# Fitting an antibody to vitellogenin-1

A lone phenylalanine, set in a strand among aliphatic and charged neighbours, marks a patch on vitellogenin-1, a yolk protein precursor from Caenorhabditis elegans. Our binder for this target is an antibody Fv. Every structure and outcome here comes from computation, with nothing measured at the bench.

Target sequence: SVCKVQKNQIRTFDDVLYNTPLTTCYSLIAKDCSEEPTFAVLSKKTEKNSEEMIIKVIRGEQEIVAQLQNEEIRVKVDGKKILSEDYSAHQIERLGESDIVIELPEGEVRFDGYTIKTQLPSYSRKNQLCGLCGNNDDESTNEFYTSDNTETKDIEEFHRSYLLKNEECE

Starting antibody: VH: EVQLVQSGAEVKKPGSSVKVSCKASGGPFSDYAISWVRQAPGQGLEWMGAIIPSSGTPNYAQKFQGRVTITADESTSTAYMELSSLRSEDTAVYYCARSKSSGSAFDIWGQGTLVTVSS VL: NFMLTQPHSVSESPGKTVTISCTRSSGSIASNYVQWYQQRPGSAPTTVIYEDNQRPSGVPDRFSGSIDSSSNSASLTISGLKTEDEADYYCQSYDSSTHWVVFGGGTKLTVL

Numbering runs sequentially along each chain, without an antibody numbering scheme. Each variant is built on and compared with the parent, the best design so far. The starting antibody has no reliable predicted position on the target.

## The first and third heavy-chain loops

The first variant changes heavy-chain Pro28 to Leu in CDR-H1, where the proline has no dependable contacts. The prediction is as poor as before. Trading a rigid ring for a flexible hydrophobic side chain does not settle the antibody, and proline stays.

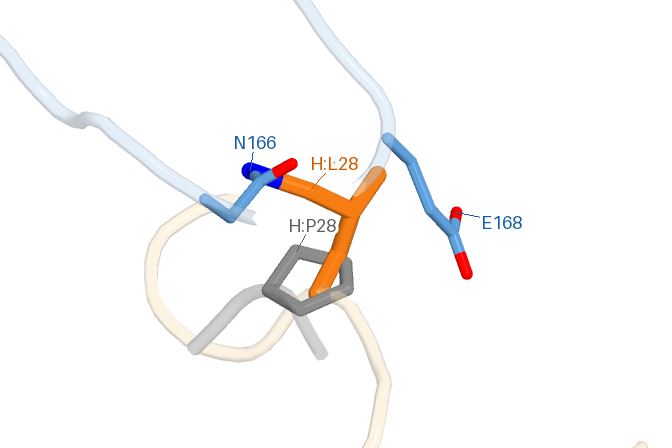
Heavy-chain Pro28 to Leu, with the old side chain in gray, the new one in orange, and target Asn166 and Glu168 in blue. Only one of the repeated predictions is pictured each time, with dashes for its possible hydrogen bonds; the text goes by what most predictions agree on, which may be fewer bonds.

Next come heavy-chain Ser101 to Tyr and Ser102 to Arg, replacing two CDR-H3 serines with no established partners. Again the model shows no progress. The larger side chains yield no trustworthy placement, and the pair is dropped.

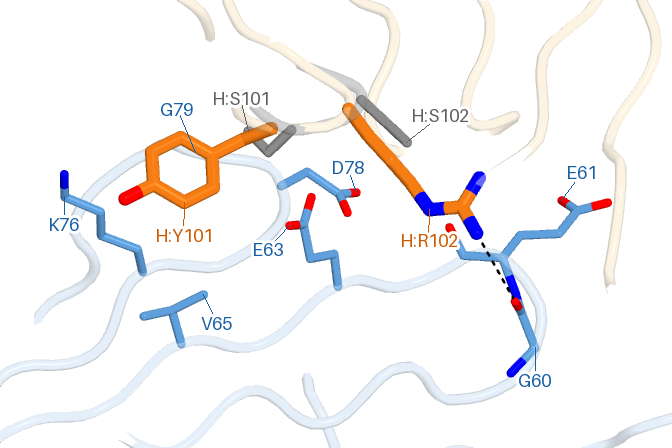
Heavy-chain Ser101 to Tyr and Ser102 to Arg, with target Glu61, Glu63, Val65 and Asp78.

Heavy-chain Ser102 to Arg is then made alone, on the same unanchored parent. The modelled interface improves greatly, and this variant becomes the parent. The arginine hydrogen-bonds to the backbone of target Glu61 and lies against both that residue and target Asp78. A long, positive side chain plausibly suits these acidic surroundings. Tyrosine at heavy-chain 101 apparently cancels the benefit, at least in the starting background.

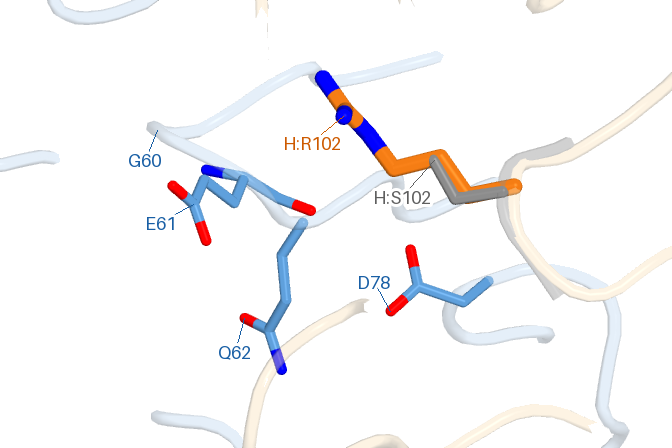
Heavy-chain Ser102 to Arg, with target Gly60, Glu61, Gln62 and Asp78.

## CDR-H2 and the surface around target Ile58

One variant combines heavy-chain Gly26 to Arg, Gly27 to Tyr, Ile52 to Tyr and Ser55 to Asp. In the parent, Gly26 grazes target Glu167 and Glu168, and the Gly27 backbone hydrogen-bonds to that same Glu167. Ile52 rests on target Ile58 and Glu63, while Ser55 also meets Ile58.

The combination is predicted to be severely damaging and is discarded. The antibody no longer has a dependable placement. Losing flexible glycines or putting a charge beside hydrophobic target Ile58 could be responsible, but no mutation is isolated.

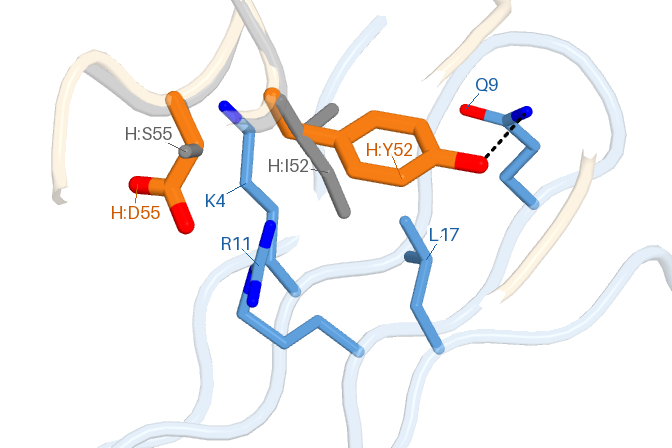
Heavy-chain Ile52 to Tyr and Ser55 to Asp, with the old binder laid onto the new pose beside target Lys4, Gln9, Arg11 and Leu17.

Another set changes heavy-chain Pro28 to Asp, Ile52 to His and Ser55 to Trp, plus light-chain Tyr33 to Asp. The proline sits against target Asn166 and Glu168, the two CDR-H2 residues share target Ile58, and the tyrosine leans on target Lys80.

The set is predicted to be tolerated without benefit, so the parent stands. The antibody shifts, and heavy-chain Asp28 makes a backbone-to-backbone hydrogen bond with target Lys165. Heavy-chain Trp55 covers target Ile58 and Glu63, and light-chain Asp33 forms salt bridges with target Lys76 and Lys81. Losses may offset these gains: heavy-chain His52 has no lasting partner, and heavy-chain Gly27 loses its bond to target Glu167.

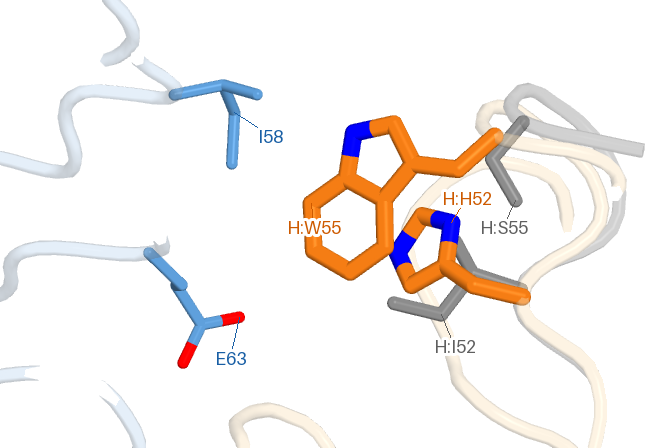
Heavy-chain Ser55 to Trp and Ile52 to His, with the old binder laid onto the new pose beside target Ile58 and Glu63.

The following variant carries heavy-chain Ile52 to Met, Ser54 to Ile, Ser55 to Phe and Ser101 to Tyr. Beforehand, Ile52 and Ser55 meet target Ile58, and the Ser54 backbone bonds to target Lys31. Ser101 hydrogen-bonds to target Glu63 and touches target Asp78.

The modelled interface improves by a wide margin, and all four mutations carry forward. Heavy-chain Met52 keeps the isoleucine's partners. Heavy-chain Ile54 retains the backbone bond and reaches target Leu28, Leu42 and Leu164. Heavy-chain Phe55 nestles among target Pro37, Thr38, Phe39, Ile58 and Gly60, adding its own backbone bond to target Lys31.

In CDR-H3, Tyr101 spreads over target Glu63, Val65, Lys76 and Gly79, while heavy-chain Arg102 gains hydrogen bonds with target Gly60 and Glu63. Burying nonpolar surface that serines cannot cover is a likely explanation, though the credit belongs to the group.

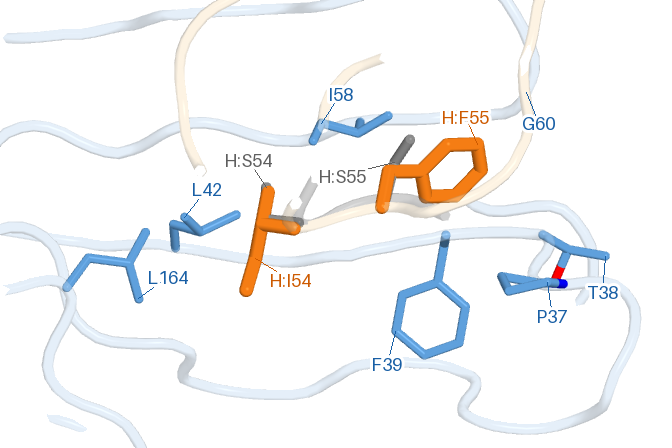
Heavy-chain Ser55 to Phe and Ser54 to Ile, with target Pro37, Phe39, Leu42, Ile58 and Leu164.

## CDR-L3 and the flanks of CDR-H2

Heavy-chain Met52 to Ile is paired with light-chain Val102 to Ile. The methionine contacts target Ile58 and Glu63, whereas the valine has no regular target partner. The pair is predicted to be tolerated, with no gain, and is not kept. Heavy-chain Ile52 still meets target Ile58, which may be enough. A few other contacts lapse at little apparent cost, including that between heavy-chain Tyr101 and target Lys76.

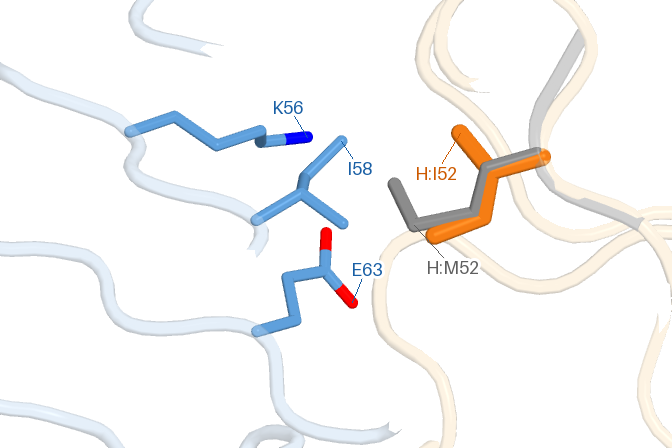
Heavy-chain Met52 to Ile, with target Lys56, Ile58 and Glu63.

Light-chain Ser97 to Asn alters a CDR-L3 residue that does not engage the target. The modelled interface is essentially unchanged, and the parent remains. Asparagine finds no partner either, which probably explains the indifference.

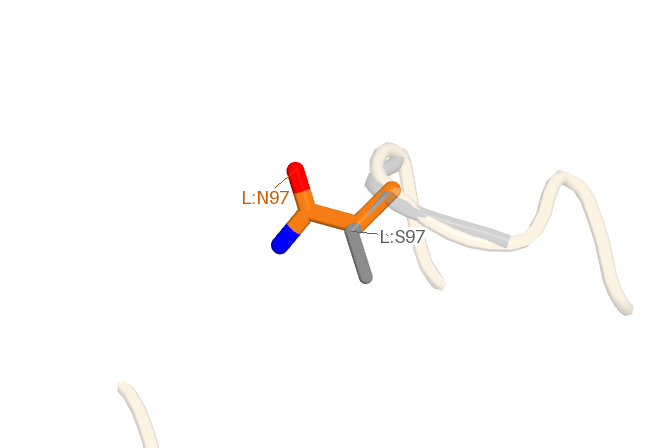
Light-chain Ser97 to Asn, with no target residue near enough to draw.

Heavy-chain Thr57 to Trp enlarges a CDR-H2 residue that only brushes target Pro37. The modelled interface deteriorates sharply, so threonine stays. No credible placement survives, perhaps because there is too little room for an indole ring beside this target loop.

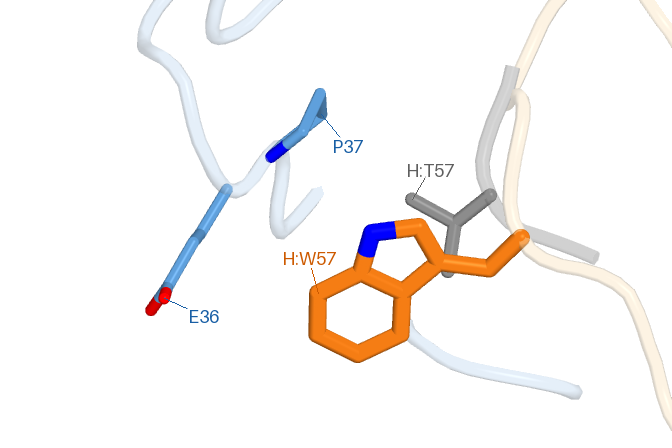
Heavy-chain Thr57 to Trp, with target Glu36 and Pro37.

Heavy-chain Met52 to Ile returns, now with heavy-chain Ser99 to Ala and light-chain Thr98 to Asn and Trp100 to Leu. The methionine lies against target Ile58 and Glu63, the threonine skims target Glu61, and the other two lack persistent contacts.

This combination is predicted to be slightly advantageous and becomes the parent. Of the new residues, only heavy-chain Ile52 consistently meets the target, at Ile58. Light-chain Tyr94 also loses a hydrogen bond to target Asp78. The contacts do not explain the small gain.

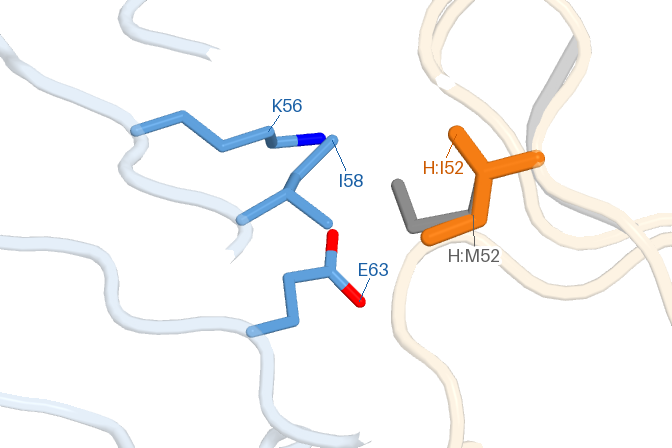
Heavy-chain Met52 to Ile, shown beside target Lys56, Ile58 and Glu63.

## The base of CDR-H3 and the light-chain edge

Heavy-chain Ile108 to Tyr changes the end of CDR-H3, where isoleucine makes no sustained target contact. It is predicted to be tolerated but is not adopted. The tyrosine also seems too remote to contribute.

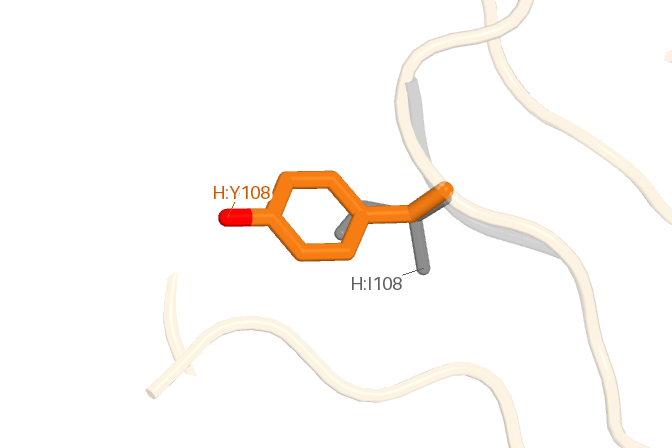
Heavy-chain Ile108 to Tyr, with no target residue within drawing range.

Light-chain Tyr33 to Glu replaces the CDR-L1 ring that leans on target Lys80. The modelled interface holds about level, and tyrosine stays. Despite nearby target lysines, the glutamate merely grazes target Gly79, suggesting that the ring's contact is dispensable.

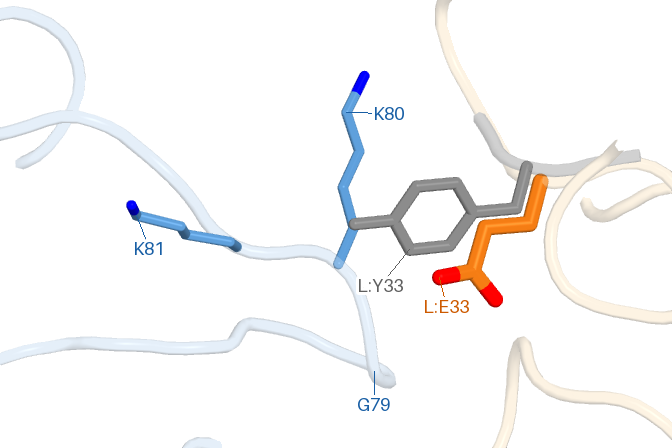
Light-chain Tyr33 to Glu, with target Gly79, Lys80 and Lys81.

Light-chain Tyr33 to Phe removes just the hydroxyl from the ring beside target Lys80. The predicted effect is neutral, leaving the parent in place. Phenylalanine preserves the contact, so the hydroxyl appears unimportant. Elsewhere, heavy-chain Gly26 gains a backbone hydrogen bond to target Glu167.

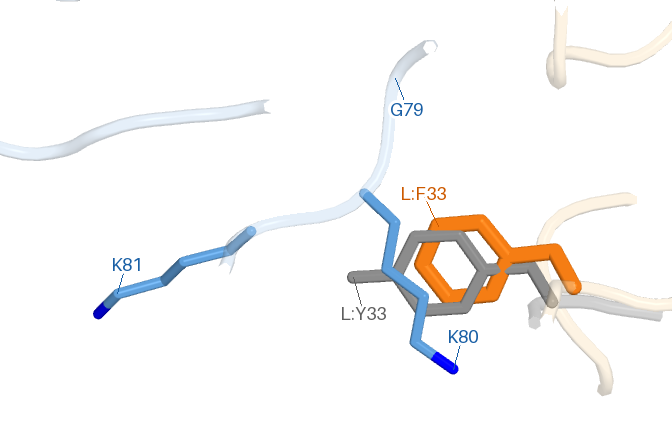
Light-chain Tyr33 to Phe, with target Gly79, Lys80 and Lys81.

Heavy-chain Ile108 to Tyr is also combined with light-chain Leu100 to Ile, at two positions without stable target partners. The pair is predicted to be tolerated, no more, and is set aside. Neither replacement engages the target, the likely reason so little changes.

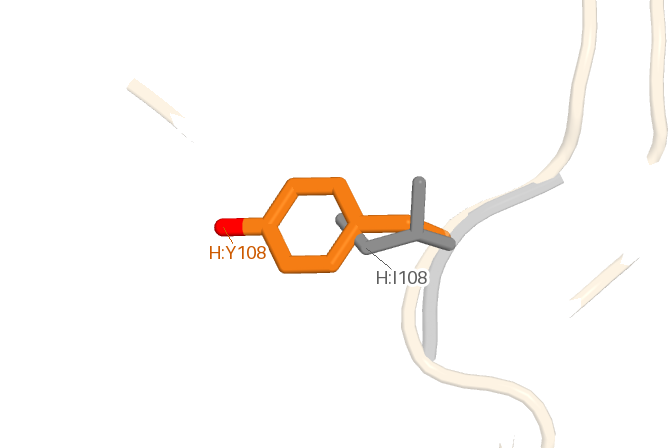
Heavy-chain Ile108 to Tyr in the paired variant, with no target residue close enough to show.

## What this target asks of a binder

The best design overall carries heavy-chain Ile54, Phe55, Ala99, Tyr101 and Arg102, with light-chain Asn98 and Leu100. Its interface is modelled with confidence, a large predicted advance on the start.

Final antibody: VH: EVQLVQSGAEVKKPGSSVKVSCKASGGPFSDYAISWVRQAPGQGLEWMGAIIPIFGTPNYAQKFQGRVTITADESTSTAYMELSSLRSEDTAVYYCARAKYRGSAFDIWGQGTLVTVSS VL: NFMLTQPHSVSESPGKTVTISCTRSSGSIASNYVQWYQQRPGSAPTTVIYEDNQRPSGVPDRFSGSIDSSSNSASLTISGLKTEDEADYYCQSYDSSNHLVVFGGGTKLTVL

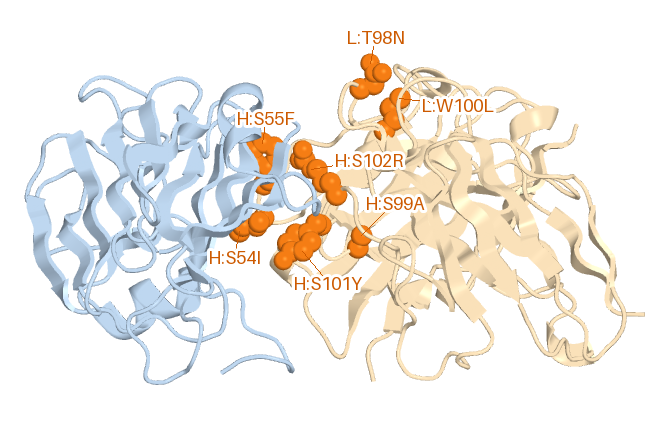
The whole final complex, with the target in pale blue, the binder in pale orange and side chains that differ from the start as orange spheres.

The predictions favor arginine at heavy-chain 102, against target Glu61 and Asp78, the only gain traced to a single mutation. As a group, they also favor an aliphatic residue at heavy-chain 54 for the target's leucines, an aromatic at 55 beside target Phe39 and Ile58, and tyrosine at 101 over target Val65. Either isoleucine or methionine serves at heavy-chain 52.

Around this core, heavy-chain Asp31 forms a salt bridge with target Lys56, and heavy-chain Gly27 and Gly103 make backbone bonds to target Glu167 and Asp78, respectively. Light-chain His99 bonds to target Glu61, while CDR-L1 meets target Lys80 and accepts aromatic or acidic residues at position 33.

The predictions argue against tryptophan at heavy-chain 57, where the final design's threonine bonds to the backbone of target Pro37. They also disfavor bulky replacements of heavy-chain Gly26 and Gly27 combined with Tyr52 and Asp55. Positions that do not reach the target offer little expected gain.